The target is the proteic killer suppression protein from Chitinophagaceae: MEIVFKNQELEDIFRTGKETGKPRYGQVIVKAFVKTVIILKRAPNTMLLTKLRSLHFEALKHDLKGYHSVRVNDQYRLVFKVVKKGLKVRIMVETIEIYSLEDYH

The starting binder is a nanobody, numbered sequentially along its chain: QLQLVETGGGLVKPGGSLRLSCVVSGFPVSLFNFAWVRQAPGKELEWVSSIHPRKGSTYYEDSVKGRFTISTDNAKNTLYLQMSSLKPEDTAVYYCARAFGFKGGFAYWGQGTQVTVSS

Modelled complex:
């Protein structure tokens, strides 16, 4: 799937593999984040994500209705939107819009 | 991008109350963890309180426990600090910030709001 970052900090971390300045997540979480984004980028669609039980792909509720999350590790989740993009053809190009990486413990 | 604006500061007598507001723009307030920090004249920044909305957790510096309450209002996309039993030692500029850790890793500071506790 196509990946678009709505969060510049996370885009910079993904592009470089490291944090700028003082560590905020730490290297373990940064590596896990990068691996998770690569999994999303390689997945053909979100239907595959529902079958990867270790990802815990789920829709968020209430004030975050319209957002989804996947597990980065036991402590952190990646929060994103799924936007359907492309021509009218049966080919549904799903775009992952990445918003945050937070400790949801 | 994430933007934070603090309001609600002012002059209050010892024992009084104030509620600070931090309006969050660009993202739903529940997506991030936040903190209130303060800076008294001539002093270093001091962590006051943190909120982790997805965990449902709140944290307070020892000197404000039982007097201050941090909260969010999702409908207004706003973070609050309710302050009561105010003391002269609480006099400071108060900032809201995105928090990455328990009481460290702050970013995206607002401009701050002045709180003055004086007789």
């Amino acid at each position: 799937m196509e990946i678009v970052f709505k969060n510049q900090e996370l885009e910079d971390i993904f592009r470089t593999g490291k944090e700028t300045g003082k560590p905020r997540y730490g290297q373990v979480i940064v590596k896990a984040f990068v691996k998770t984004v690569i999994i999303l980028k390689r997945a053909p669609n979100t239907m595959l994500l529902t079958k990867l039980r270790s990802l815990h792909f789920e829709a968020l509720k209430h004030d975050l209705k319209g957002y989804h999350s996947v597990r980065v590790n036991d402590q952190y989740r990646l929060v994103f939107k799924v936007v359907k993009k492309g021509l009218k053809v049966r080919i549904m190009v799903e775009t992952i819009e990445i918003y945050s990486l937070e400790d949801y413990h | 991008q994430l933007q934070l604006v603090e309001t609600g500061g002012g002059l209050v007598k010892p024992g009084g109350s104030l509620r600070l507001s931090c309006v969050v723009s660009g993202f739903p307030v529940s997506l991030f963890n936040f903190a209130w920090v303060r800076q008294a004249p001539g002093k270093e920044l001091e962590w006051v309180s943190s909120i982790h909305p997805r965990k449902g957790s709140t944290y307070y510096e020892d000197s404000v426990k039982g007097r201050f309450t941090i909260s969010t209002d999702n409908a207004k996309n706003t973070l609050y600090l309710q302050m009561s039993s105010l003391k002269p030692e609480d006099t400071a500029v108060y900032y809201c910030a995105r928090a990455f850790g328990f009481k460290g890793g702050f970013a995206y500071w607002g401009q701050g709001t002045q709180v003055t506790v004086s007789s």

Every structure and binding outcome here is a computed prediction, not a measurement.

Q: The first candidate changes F to P at position 27 in CDR1 and Y to F at position 108 in CDR3. F27 rests against target Y99, while Y108 only grazes target E9 and R24. Does this pair improve predicted binding, or is it a liability?

A: It's a predicted liability, so the starting design remains the incumbent, the best design so far. No reliable bound structure emerges. Proline removes an aromatic contact and constrains the loop, making it the likelier cause, but the two substitutions are not tested apart.

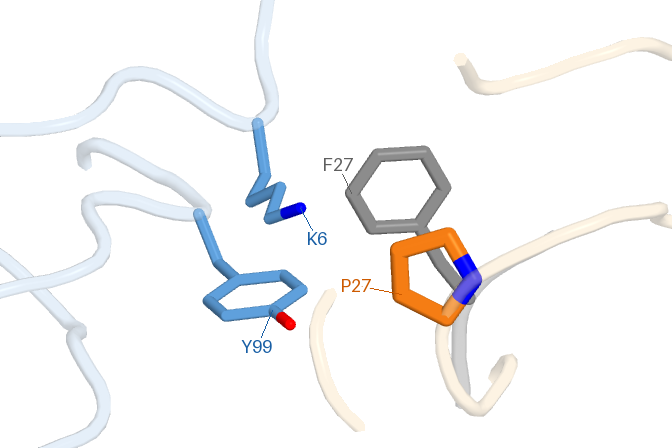
F to P at position 27 is shown near target K6 and Y99, with the old side chain gray, the new one orange and target residues blue. In every panel, a dashed line is a polar contact in that particular model; a bond that most other predictions lack is treated as absent in the text.

Q: In CDR1, S30 hydrogen-bonds to target D63, and L31 nestles against target L64, V79 and Y99. Could S to R at position 30, with L to H at position 31, cost the binder some of its grip?

A: Yes, the predicted grip loosens, and the incumbent stays. The candidate's placement on the target is uncertain. Polar histidine may suit this hydrophobic patch poorly, and arginine may be too long to reproduce serine's hydrogen bond.

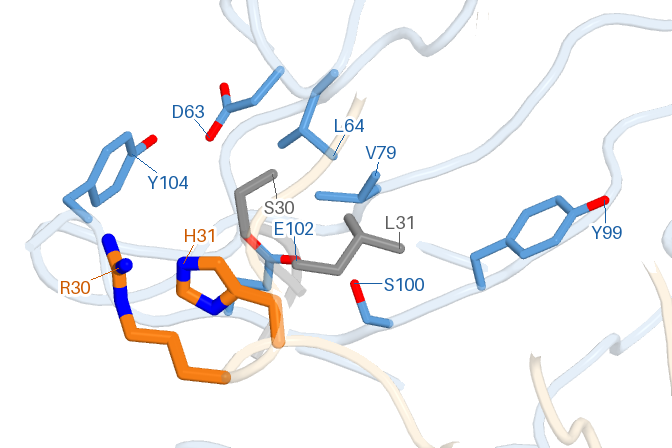
S to R at position 30 and L to H at position 31 are shown with target D63, L64, V79 and Y99.

Q: This candidate changes only L to S at position 31, replacing the leucine that touches target L64, V79 and Y99. Is that harmful or helpful?

A: Harmful, according to the prediction, and leucine is kept. There is no dependable complex to inspect, but serine is probably too small and polar to cover the nonpolar surface that leucine buries.

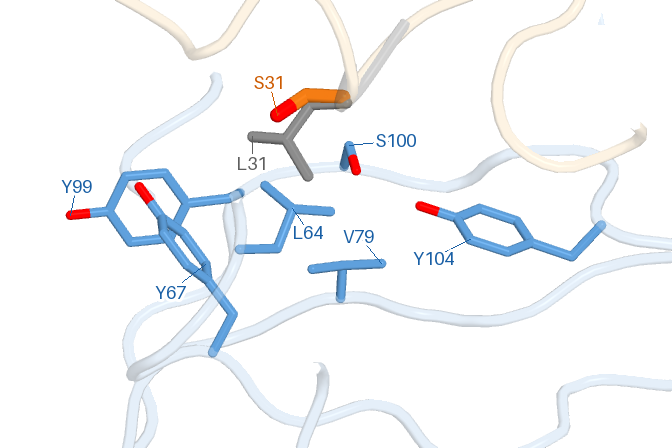
L to S at position 31 is overlaid on the earlier pose, near target L64, Y67, V79 and Y99.

Q: The ring of binder F27 lies against target Y99. Can you tell me whether F to V at position 27 improves or worsens binding?

A: It worsens predicted binding, and the incumbent stands. The candidate finds no convincing bound position. Valine is still hydrophobic, which suggests that this site also needs the reach or flat face of a ring.

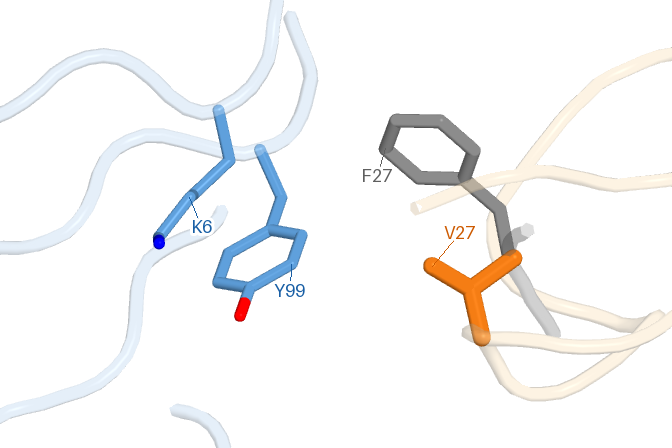
F to V at position 27 is shown beside target K6 and Y99.

Q: Binder L31 meets target L64, V79 and Y99, and asparagine has a broadly similar branched shape. Does L to N at position 31 improve complementarity at the interface?

A: No, computed binding worsens, and the substitution is dropped. The new contacts cannot be assigned with confidence. Shape alone is apparently insufficient: burying an amide among nonpolar side chains takes away its hydrogen bonds to water and offers little in return.

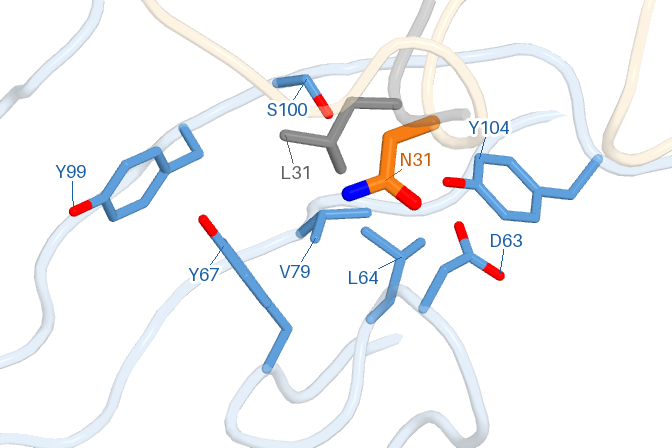
L to N at position 31 is overlaid on the earlier pose, among target L64, Y67, V79 and Y99.

Q: P28 in CDR1 sits against target L64 and Y67. Does P to L at position 28 improve binding, or is it a liability?

A: It's a liability in the prediction, so proline stays. No trustworthy binding arrangement appears. Both residues are nonpolar, so what matters may be proline's compactness or the way it restrains the loop's backbone.

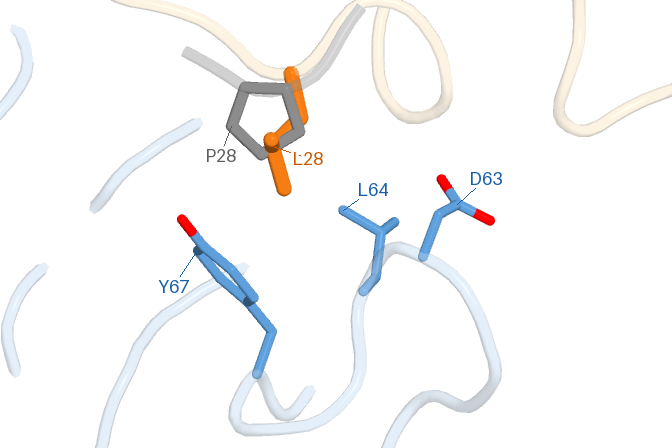
P to L at position 28 is overlaid on the earlier pose, near target D63, L64 and Y67.

Q: K55 in CDR2 touches target H105, while G105 in CDR3 has no consistent target contact. Could K to R at position 55, with G to N at position 105, cost the binder some grip?

A: No, the predicted grip tightens, and this candidate becomes the incumbent. R55 still lies against target H105 and also hydrogen-bonds to its backbone. Binder N105 touches target K22 and hydrogen-bonds to target R24 and the backbone of P23. Both new side chains plausibly help by reaching polar groups in target loops, though neither can be credited alone.

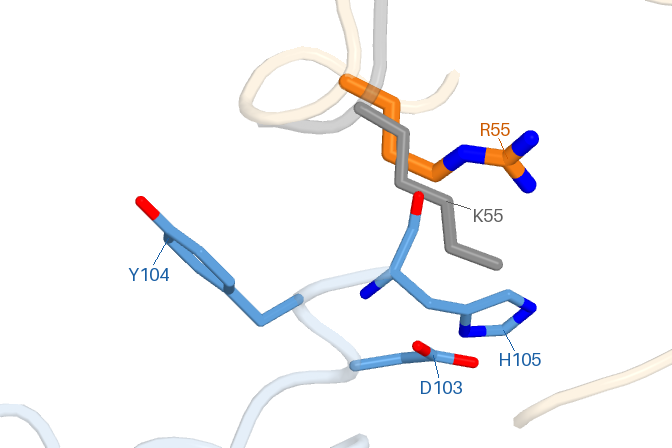
K to R at position 55 is shown with target D103, Y104 and H105.

Q: R98 in CDR3 forms salt bridges with target E9 and E102 and a hydrogen bond to target Y25. Is R to Y at position 98 harmful or helpful?

A: Very harmful, as modelled, and the incumbent is retained. The candidate cannot be placed reliably. Neutral tyrosine cannot form salt bridges, so it probably leaves the target's glutamates without a compensating charge.

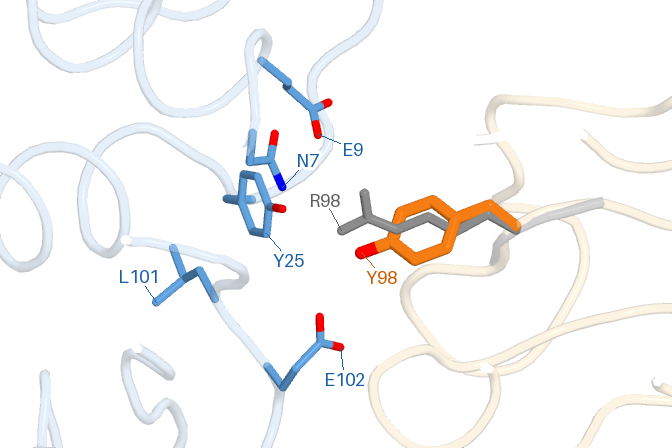
R to Y at position 98 is overlaid on the earlier pose, near target E9, Y25 and E102.

Q: In the incumbent, L31 contacts target L64 and V79. Can you tell me whether L to I at position 31 improves or worsens binding?

A: It improves predicted binding and is carried forward. I31 keeps those contacts and also meets target Y67, Y99 and S100. Unlike serine and asparagine, isoleucine preserves leucine's hydrophobic bulk, and branching closer to the backbone seems to fit the patch more snugly.

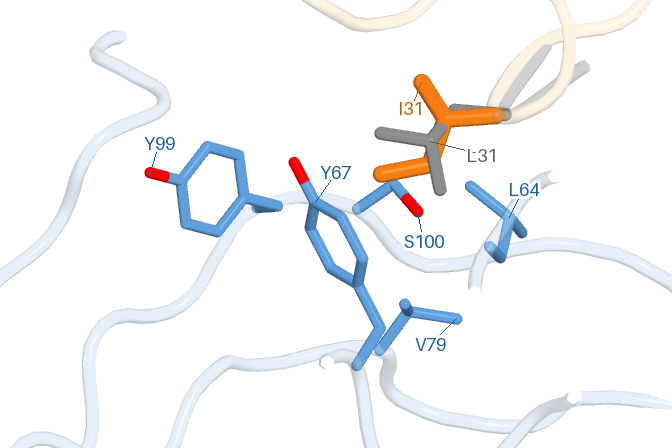
L to I at position 31 is shown among target L64, Y67, V79, Y99 and S100.

Q: Binder R55 leans on target H105, while binder R98 pairs with target E9 and E102 and hydrogen-bonds to Y25. Does R to A at position 55, with R to E at position 98, improve complementarity?

A: No, predicted binding worsens greatly, and neither substitution is kept. No credible complex emerges. Glutamate at 98 probably repels the target's glutamates, consistent with the need for positive charge suggested by tyrosine. Shortening R55 may add to the loss.

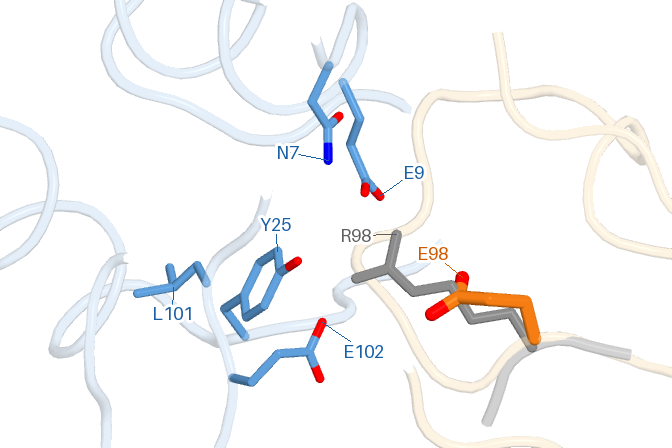
R to E at position 98 is overlaid on the earlier pose, beside target E9, Y25 and E102.

Q: Binder F27 now touches target N7 as well as Y99. Does F to S at position 27 improve binding, or is it a liability?

A: It's a large predicted liability, and the incumbent holds. The bound geometry is unresolved. Serine offers neither a ring nor much nonpolar surface, which supports the inference from valine that this site favors a large aromatic side chain.

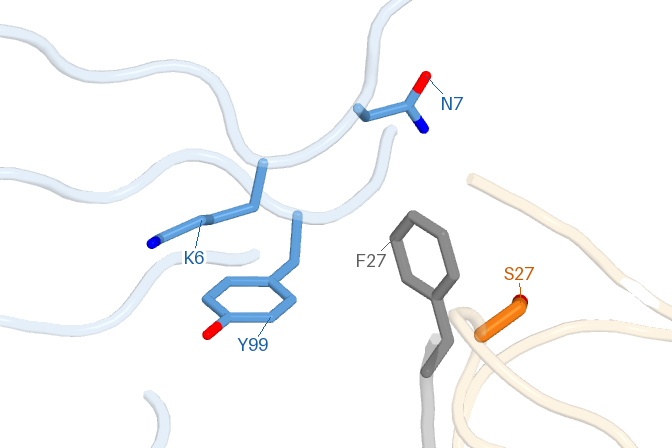
F to S at position 27 is overlaid on the earlier pose, near target K6, N7 and Y99.

Q: In CDR2, H52 makes no lasting target contact, while R54 forms a salt bridge with target D63 and touches target L64 and Y104. Could H to N at position 52, with R to L at position 54, cost the binder some grip?

A: No, the modelled grip tightens, and both substitutions join the incumbent. N52 hydrogen-bonds to the backbone of target D103. L54 gives up the salt bridge but settles against target L60, L64, V79 and Y104, a largely hydrophobic surface that may suit leucine better.

CDR1 adjusts too. S30 meets target L64, and the backbones of I31 and N33 gain hydrogen bonds to target S100 and E102, respectively. F27 loses contact with target Y99, and P28 with target L64 and Y67. The gain cannot be assigned to either substitution alone.

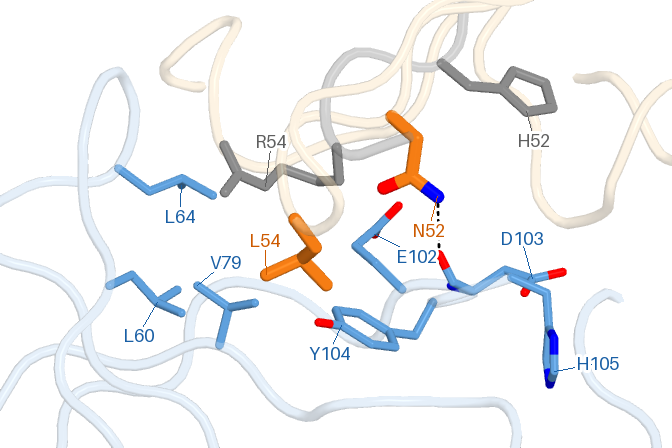
H to N at position 52 and R to L at position 54 are shown with target L60, L64, V79, D103 and Y104.

Q: F32 in CDR1 lies against target S100 and E102. Binder R98 still bridges target E9 and E102 and hydrogen-bonds to Y25. Is F to L at position 32, with R to K at position 98, harmful or helpful?

A: Helpful, by prediction, giving a new incumbent. L32 only brushes target S100 and E102, and K98 keeps just the salt bridge with E102. Elsewhere, binder F27, P28 and I31 regain contact with target Y99, Y67 and V79, respectively, while S30 lets go of target D63 and L54 of target L64.

Unlike tyrosine or glutamate, lysine preserves the positive charge. The smaller side chains may let CDR1 seat better, although their separate effects are unknown.

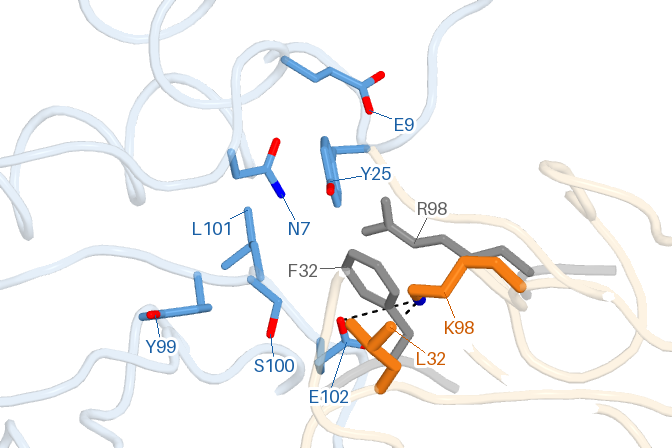
F to L at position 32 and R to K at position 98 are shown with target E9, Y25, S100 and E102.

Q: Binder N52 hydrogen-bonds to the backbone of target D103, and F100 in CDR3 rests on target R24 and Y25. Can you tell me whether N to I at position 52, with F to T at position 100, improves or worsens binding?

A: It sharply worsens predicted binding, and the incumbent stays. I52 merely skims target D103 and H105, and T100 reaches target R24 but not Y25. The I31 backbone also loses its hydrogen bond to target S100.

New hydrogen bonds join binder S30 to the backbone of target D63 and the binder's G101 backbone to target Y76, while binder A107 meets target R24. These apparently cannot offset losing the amide and the aromatic ring together.

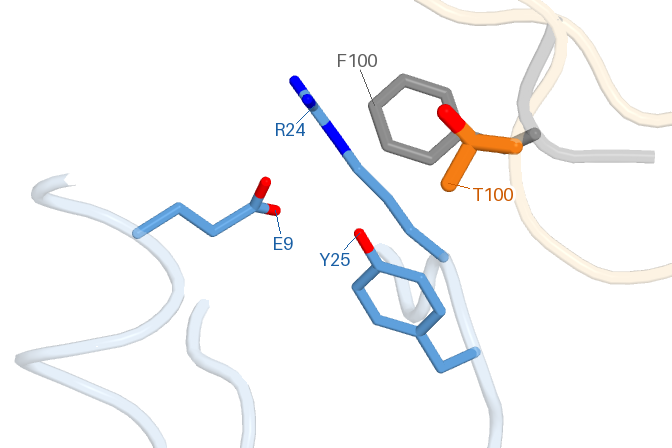
F to T at position 100 is shown near target E9, R24 and Y25.

Q: Binder F27 touches target Y99. Binder I31 fits against target L64, Y67, V79 and Y99, and its backbone hydrogen-bonds to target S100. Does F to D at position 27, with I to N at position 31, improve complementarity?

A: No, computed binding becomes much worse, and both are discarded. The candidate has no well-defined place on the target. Making both positions polar probably strips CDR1 of its hydrophobic anchors, in line with the earlier single substitutions.

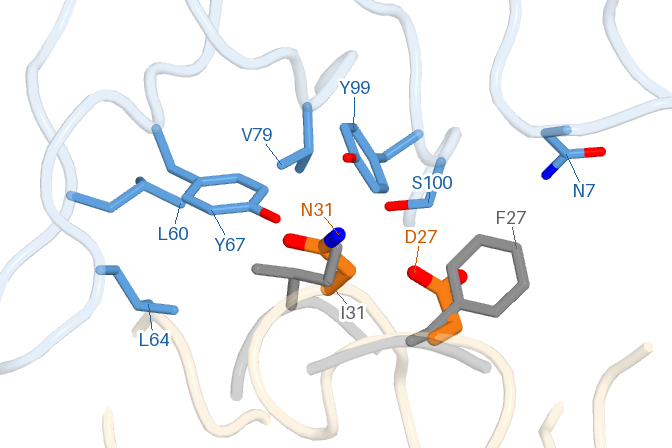
F to D at position 27 and I to N at position 31 are overlaid on the earlier pose, near target N7, L64, Y67, V79 and Y99.

Q: S30 in CDR1 now makes only a glancing contact with target L64. Does S to G at position 30 improve binding, or is it a liability?

A: It improves predicted binding and is kept. G30 touches target L64 just as lightly, so the contacts do not explain the gain. Glycine's backbone freedom might ease strain in the loop.

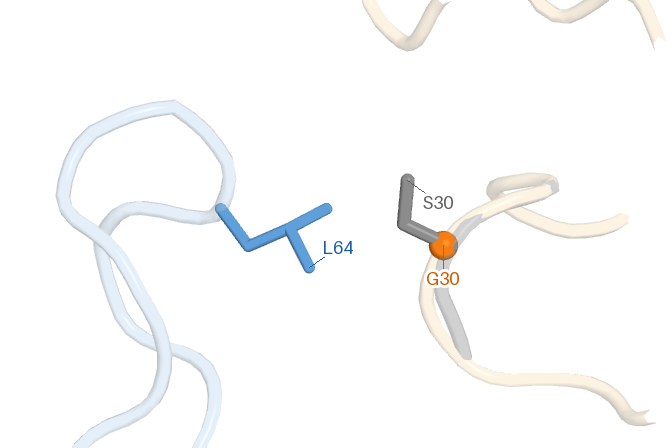
S to G at position 30 is shown beside target L64.

This last candidate is the best overall, with a confidently modelled interface and far better predicted binding than the start: QLQLVETGGGLVKPGGSLRLSCVVSGFPVGILNFAWVRQAPGKELEWVSSINPLRGSTYYEDSVKGRFTISTDNAKNTLYLQMSSLKPEDTAVYYCAKAFGFKGNFAYWGQGTQVTVSS

Its substituted residues are G30, I31 and L32 in CDR1, N52, L54 and R55 in CDR2, and K98 and N105 in CDR3.

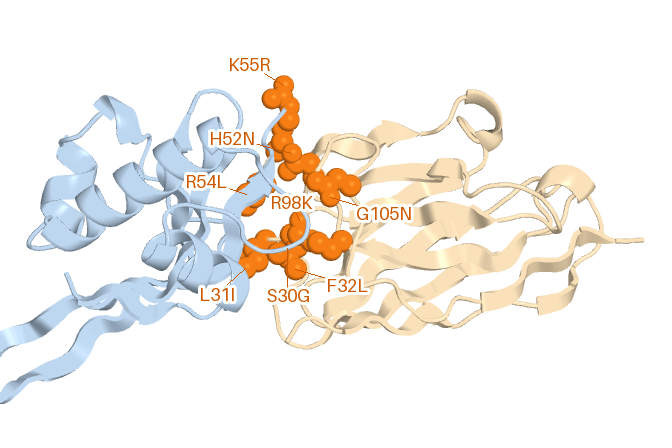
The whole final complex is shown with the target pale blue, the binder pale orange and side chains that differ from the start as orange spheres.

Against this target, the predictions favor a hydrophobic face on CDR1: aromatic F27 against target N7 and Y99, compact P28 against target Y67 and Y99, and I31 on the patch formed by target L64, Y67, V79 and Y99. They also favor a positive charge at binder position 98, facing target E102, and glycine over serine at position 30 in the final setting.

With less certainty, since the evidence comes from paired substitutions, they favor nonpolar L54 near target L60, V79 and Y104, and aromatic F100 on target R24 and Y25. Around these, polar side chains hydrogen-bond to the target's backbone: binder N52 to target D103, R55 to target Y104, and N105 to target R24.

The predictions disfavor removing the ring at binder position 27, swapping P28 for leucine, placing polar residues at 31, losing the positive charge at 98, and giving up N52 and F100 together.